Mutating a nanobody against YoqJ

Our target was the phage-like protein YoqJ from Oscillospiraceae.

Its sequence: MGGVYVSGVCFTGHRSIKEPLSNLYRRLDRAIEKAVTDYKAMDFYVGGAVGFDMIAALRVLRLKKKYGSVHLHLVLPCPIPEMVIKWSDEDKAVFDDILNRADSITVISDRYYDGCMKDRNQRLVDLADTLCICYWNENDNRSGTGQTVRMAERKGIKICNLYKTPTIYK

The starting nanobody, numbered sequentially rather than by an antibody scheme: EVQLVESGGGVVQPGGSLRLSCVASRIIVTLELIAWYRQTPGNQRDWLATISRKGRTFYADSVKGRFTVSRDNAKNTVYLQMNSLRPEDTALYYCRDYRNDYWGQGTLVTVSS

The two are predicted to dock like this:
């Protein structure tokens, strides 16, 4: 019961997006939809950080309208007040919408501590069994994104890195 | 191609009011999470307010108390009511849909002194 189509996808990516968002949205939508249609993915796990995480959450929520089996799960490193302390009011407004529409929220620690982001990233990878969709500049090997991608690689799940924009000739 | 369309801009005296509207270019597109921005010449775009599908509102400190964002879901329209306008509110005003990365072309508001 339920074992034929159980599949989890996690997301990780940089906080800064250096390209037009419409281009990233197109690639991200394609990756999420392929996960649903080809891998029967149902559960999508996002860390809740500003940047790629919020974009991924918004795109998953959009695809829920088309695919009723799609669920958005937030995995947060610490309580929301501590997490958002330095966020802009605009980012808080977007996050509020995501919080109200997510299917689940998990907070892995009852307080902030050094390393809670890394522990949250490990939890995202632990929950994924099919695919890690990322936005990672591979020249930045010291980023938290790179750490999470390497965790996923060690687990043997597939990596879909959206950072590299294909060169298109006429 | 979906775009947002702003309207309601114009010239107004200091202390006056205007109501801006934001609609989608296609009737089938539902406005979801909508923000208003403004931009003056030579400056970066400033976020003003955001409204969710359910009507929760968020405001920048610079406009809180003077501007009100609202929506009419039956008309699929988001509004920005601007009261007590000042010359420094003169700008090109844009709406943005966060979920679909749709933007409008902007509507010009001029507060003449």
């Amino acid at each position: 019961m339920g074992g034929v189509y159980v599949s989890g996808v996690c997301f990780t990516g940089h906080r800064s997006i250096k390209e037009p968002l419409s281009n990233l949205y197109r690639r991200l939508d394609r990756a999420i939809e392929k996960a649903v249609t080809d891998y029967k993915a149902m559960d999508f796990y996002v860390g809740g950080a500003v940047g790629f995480d919020m974009i991924a959450a918004l795109r998953v929520l959009r695809l829920k309208k088309k695919y009723g089996s799609v669920h958005l799960h937030l995995v947060l490193p610490c309580p929301i007040p501590e997490m958002v302390i330095k966020w802009s009011d605009e980012d808080k407004a977007v996050f509020d919408d995501i919080l109200n529409r997510a299917d689940s929220i998990t907070v892995i620690s009852d307080r902030y501590y050094d390393g809670c982001m890394k522990d949250r990233n490990q939890r995202l990878v632990d929950l994924a069994d099919t695919l890690c969709i990322c936005y990672w500049n591979e020249n930045d090997n010291r980023s938290g994104t790179g750490q999470t991608v390497r965790m996923a690689e060690r687990k043997g799940i597939k990596i879909c890195n959206l950072y590299k924009t294909p060169t298109i000739y006429k | 191609e979906v775009q947002l369309v702003e309207s309601g801009g114009g010239v107004v005296q200091p202390g006056g009011s205007l109501r801006l509207s934001c609609v989608a270019s296609r009737i089938i597109v539902t406005l979801e999470l909508i923000a208003w921005y403004r931009q003056t010449p030579g400056n970066q775009r400033d976020w003003l307010a955001t409204i969710s599908r359910k009507g929760r509102t968020f405001y920048a400190d610079s406009v809180k108390g003077r501007f009100t964002v609202s929506r009419d879901n039956a008309k699929n329209t988001v509004y920005l009511q601007m009261n007590s306008l000042r010359p420094e509110d003169t700008a090109l005003y844009y709406c943005r849909d966060y979920r679909n990365d749709y933007w409008g072309q902007g509507t010009l508001v001029t507060v003449s002194s």

Every structure and outcome I describe was computed, and none was measured in an experiment.

The first design carried L33E and R56E, and their likely effect was weaker binding. The binder's L33 had rested against the target's V94 and D97, while R56 formed a salt bridge with target D96. The variant could not be placed reliably, but two new negative charges beside those aspartates would plausibly be repelled.

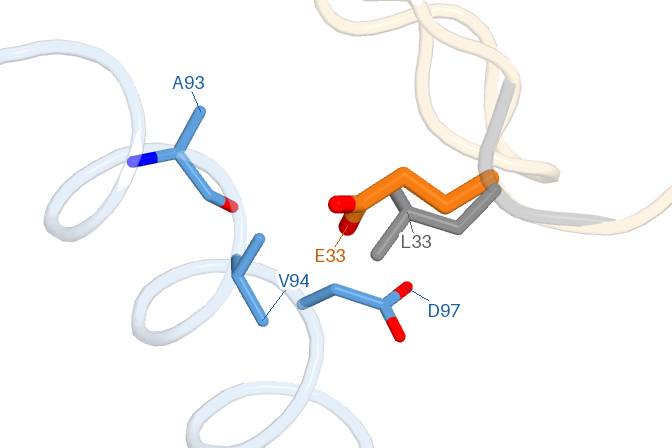
L33E is overlaid on the earlier pose near target A93, V94 and D97, with the old side chain gray, the new one orange and target residues blue. Each close-up shows one of several predicted models, with close polar atoms joined by dashes; the text goes by what most predictions agree on, which may be fewer bonds.

When the binder carried Y98F and Y102F, its predicted affinity fell. Y98, in CDR3, had lain against target E90 and V94 and hydrogen-bonded to E90, whereas Y102 had no consistent partner. Phenylalanine keeps the ring but lacks the hydroxyl, so the bond to E90 may have mattered, though the variant's structure was too uncertain to tell.

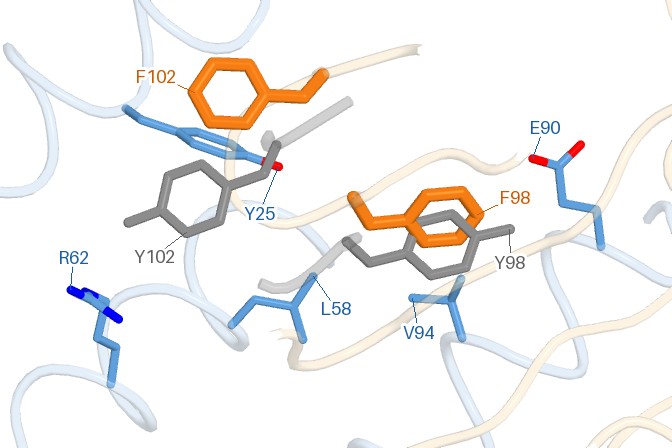
Y98F and Y102F are shown with target Y25, L58, R62, E90 and V94.

In this binder, L33V with T50V reduced predicted binding. T50, in CDR2, had touched target A93, right beside the patch covered by L33 from CDR1. No dependable arrangement emerged, but a shorter side chain at 33 might fall short of target V94, and valine at 50 gives up a hydroxyl.

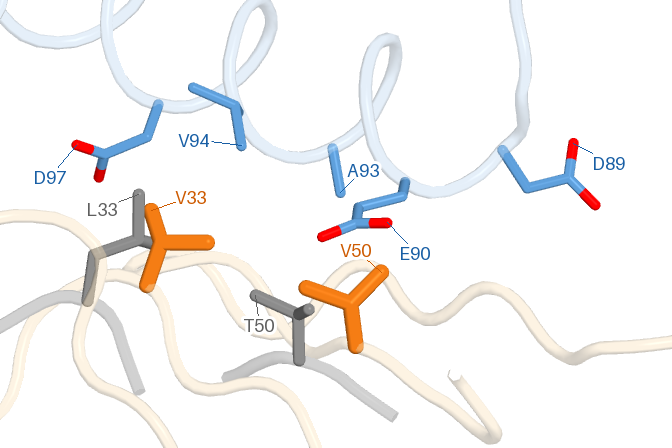
L33V and T50V are shown with target D89, E90, A93, V94 and D97.

The S52Y and F58V variant, set against the baseline, was a weaker binder in the prediction. The binder's S52 had only grazed target D97, while F58 covered target A93 and D96. The new contacts were unresolved; perhaps tyrosine crowded one spot while valine left the other underfilled.

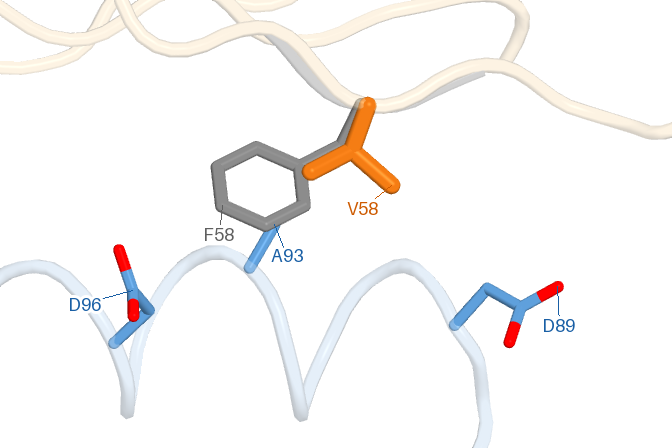
F58V is overlaid on the earlier pose near target D89, A93 and D96.

With R56Y and Y98R, the binder was expected to bind less avidly. These mutations removed the charge that had paired with target D96 and the ring that had met target E90 and V94. You might imagine the new arginine pairing with E90, but there was no trustworthy structure to support that.

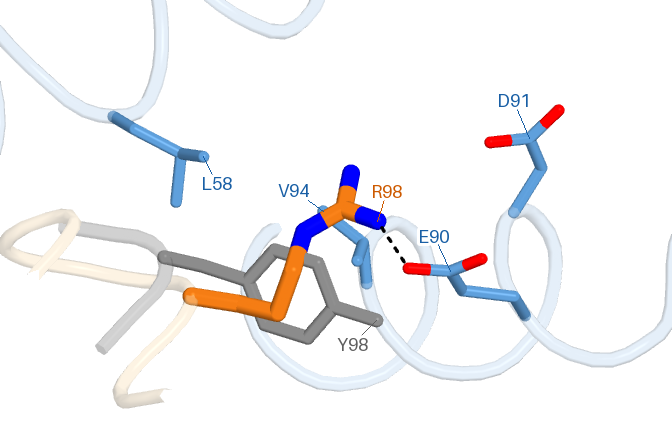
Y98R is shown with target L58, E90, D91 and V94.

Once R56H and N100D were present, the binder's modelled hold tightened greatly. At binder position 56, the salt bridge to target D96 became a hydrogen bond. At 100, a hydrogen bond to target R62 gave way to salt bridges with R59 and R62, plus close contact with R62. Aspartate seems well suited to those arginines, although I cannot credit either mutation alone. Elsewhere, binder R99 lost its packing against target R101, and binder D101 its bond to the backbone of target S22. This design replaced the starting sequence as the baseline.

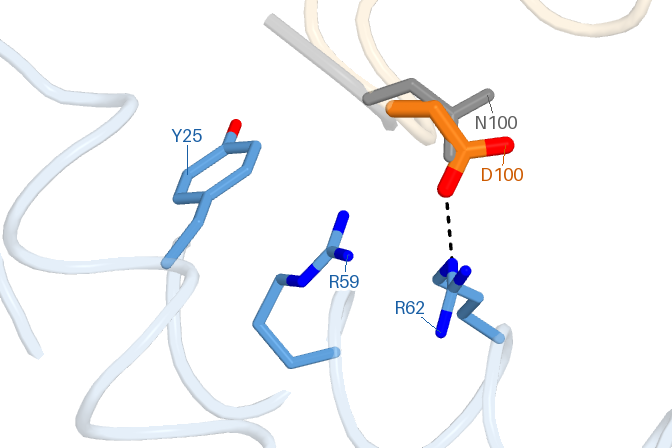
N100D is shown with target Y25, R59 and R62.

The likely effect of H56V and R96K was that binding got weaker. Valine could not keep histidine's hydrogen bond and scarcely reached target D96. The binder's R96 had formed a salt bridge with target E90, but lysine, despite sharing its charge, found no steady partner. Binder D100 also lost its bridge to target R59 and its packing against R62.

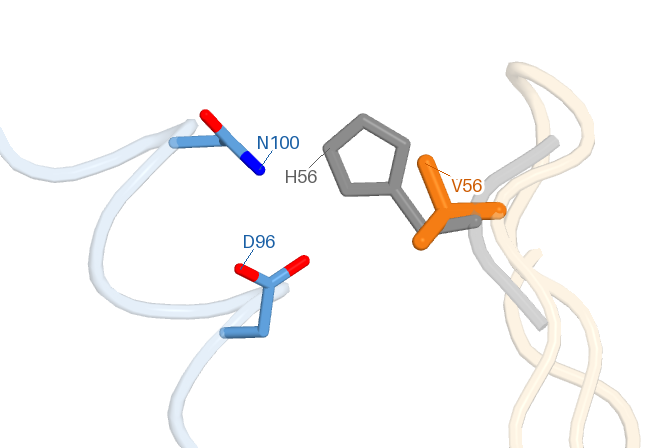
H56V is shown with target D96 and N100.

When the binder carried T50S and F58K, its computed affinity fell sharply. Both original residues had leaned on target A93. The variant had no reliable placement, but losing a methyl group and an aromatic ring probably left that small nonpolar patch poorly covered.

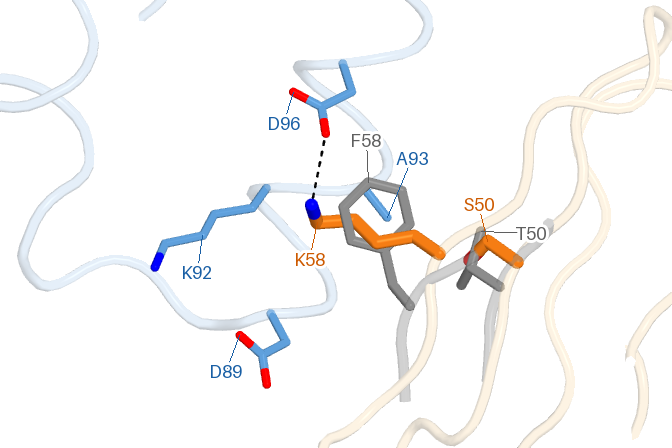
F58K and T50S are shown with target D89, K92, A93 and D96.

In this binder, L33N with S52R greatly reduced predicted binding. S52 had sat just within reach of target D96 and D97, so arginine there might sound attractive. Yet asparagine at 33 put a polar group where leucine had met target V94. That loss or arginine's bulk could have been responsible; the complex was too uncertain to say.

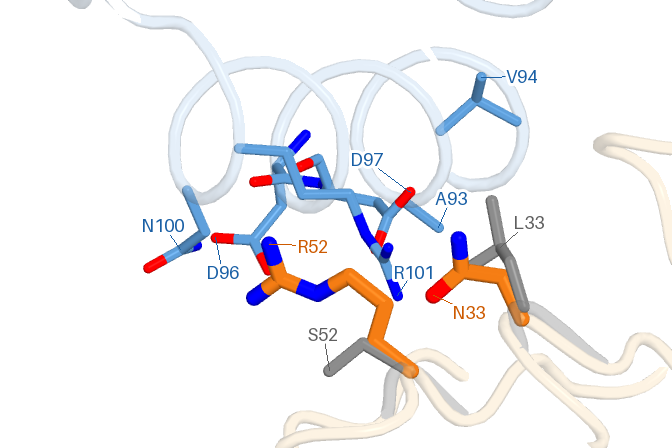
S52R and L33N are overlaid on the earlier pose near target A93, V94, D96, D97, N100 and R101.

The L33W and F58R variant, set against the baseline, was predicted to be a far weaker binder. Its contacts could not be established. Tryptophan may have been too large for leucine's place against target V94 and D97, and arginine may have been a poor substitute for the ring over target A93, even with D96 nearby.

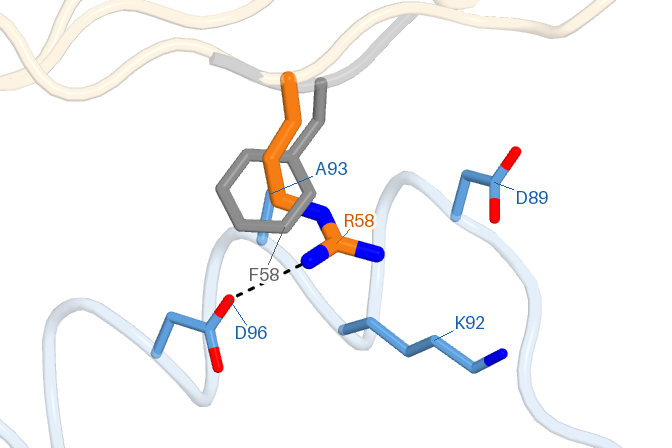
F58R is shown with target D89, K92, A93 and D96.

With H56R and R99Y, the binder was expected to bind far more avidly. The binder's R99 had held a positive charge close to target K65. Tyrosine removed that charge, kept the backbone hydrogen bond to target R59, settled against L58, L61, D97 and R101, and hydrogen-bonded to the last two. A ring tipped with a hydroxyl seems a good match for this partly oily, partly charged surface.

Meanwhile, the restored R56 lay along target D96 and regained its salt bridge. Binder E32 gained a backbone hydrogen bond with target R101, and binder D101 re-engaged target S22, although binder D100 lost its bridge to target R59. This became the baseline, carrying R99Y and N100D relative to the start.

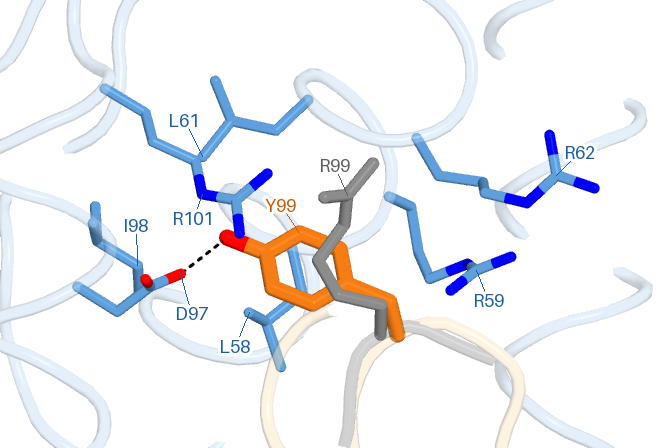
R99Y is shown with target L58, R59, L61, R62, D97, I98 and R101.

Once F58N and Y99V were present, the modelled hold loosened greatly. The binder's N58 still touched target A93 and made a hydrogen bond to D96. V99 kept the backbone bond to target R59 and touched R62, but gave up all of tyrosine's other contacts, and binder L33 slipped off target V94. I suspect the small gains could not repay the loss of both rings.

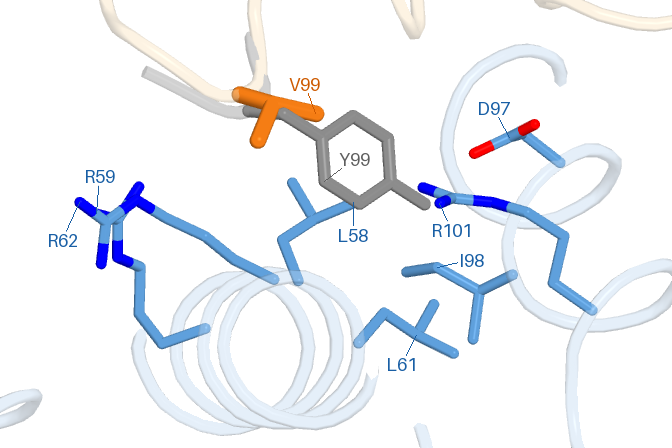
Y99V is shown with target L58, R59, L61, R62, D97, I98 and R101.

The likely effect of E32D and D100N was that binding got neither stronger nor weaker. The shorter acid at 32 kept its salt bridges to target K65 and R101, though it lost the backbone bond, and binder Y99 lost its hydrogen bond to target R101. Asparagine at 100 traded the salt bridge with target R62 for a hydrogen bond. So a charge at 100 appeared dispensable in this setting, and the baseline stayed as it was.

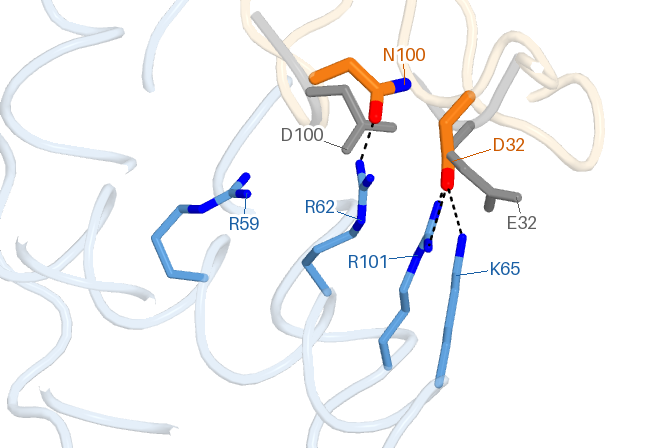
E32D and D100N are shown with target R59, R62, K65 and R101.

When the binder carried L33H and Y99N, its predicted affinity dropped steeply. No credible binding geometry emerged. Both replacements were more polar, and presumably could not reproduce leucine's fit against target V94 or tyrosine's reach to target L58 and L61.

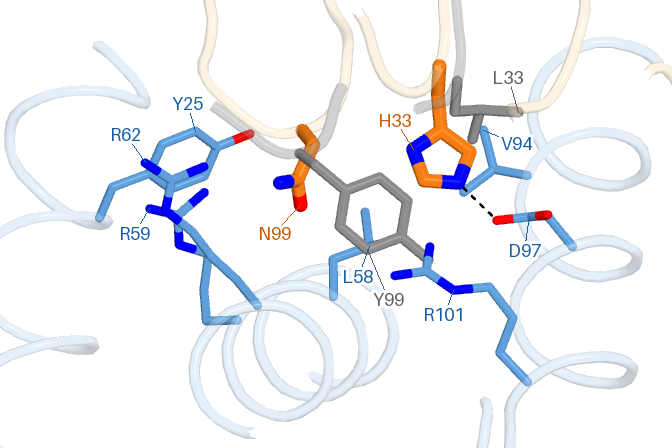
Y99N and L33H are shown with target Y25, L58, R59, R62, V94, D97 and R101.

In this binder, T50W with Y99D greatly reduced computed binding. W50 reached target V94 as well as A93, and D99 formed a salt bridge with target R101. But tyrosine's broad contact was gone, binder L33 lost V94, and binder E32 lost its bonds to R101. The newcomers may simply have taken their neighbors' partners, so a new contact need not be a net gain.

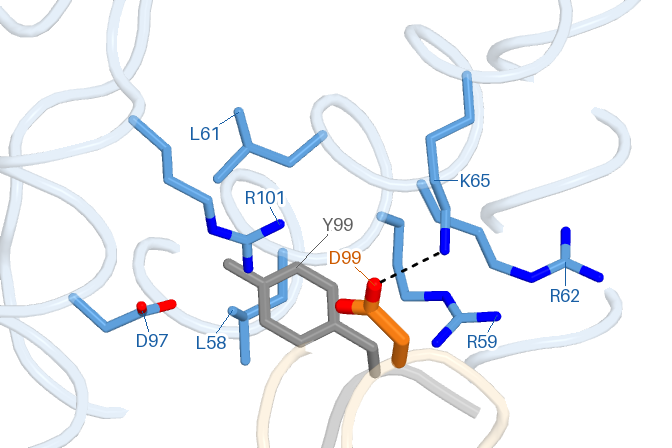
Y99D is shown with target L58, R59, L61, R62, K65, D97 and R101.

The best design overall was therefore the one with R99Y and N100D, predicted to bind far better than the start and with a confidently modelled interface.

Its sequence: EVQLVESGGGVVQPGGSLRLSCVASRIIVTLELIAWYRQTPGNQRDWLATISRKGRTFYADSVKGRFTVSRDNAKNTVYLQMNSLRPEDTALYYCRDYYDDYWGQGTLVTVSS

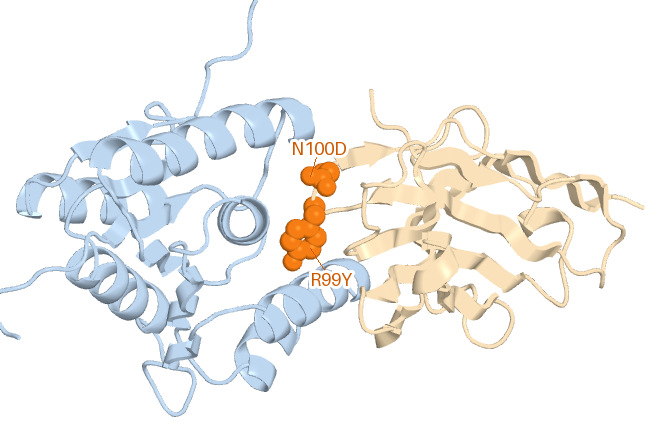
The whole final complex is shown with the target pale blue, the binder pale orange and the R99Y and N100D side chains as orange spheres.

So what did this target want? The predictions favored tyrosine at binder position 99, spanning target L58, L61, D97 and R101, and at 98, against target E90 and V94. They favored an acid at 32 facing target K65 and R101, aspartate or asparagine at 100 facing target R62, and arginine, or possibly histidine, at 56 facing target D96. Leucine at 33, threonine at 50 and phenylalanine at 58 covered the target helix around A93 and V94. Binder Y37 and W47 met target E90, and binder D101 met target S22 and Y25, though those positions were never varied.

The predictions disfavored designs that removed the interface rings, resized L33 or made it polar, or set acids beside target D96 and D97. Because the mutations came in pairs, each single-position preference remains an inference, but the favored designs kept the nonpolar contacts intact and matched the charges around them.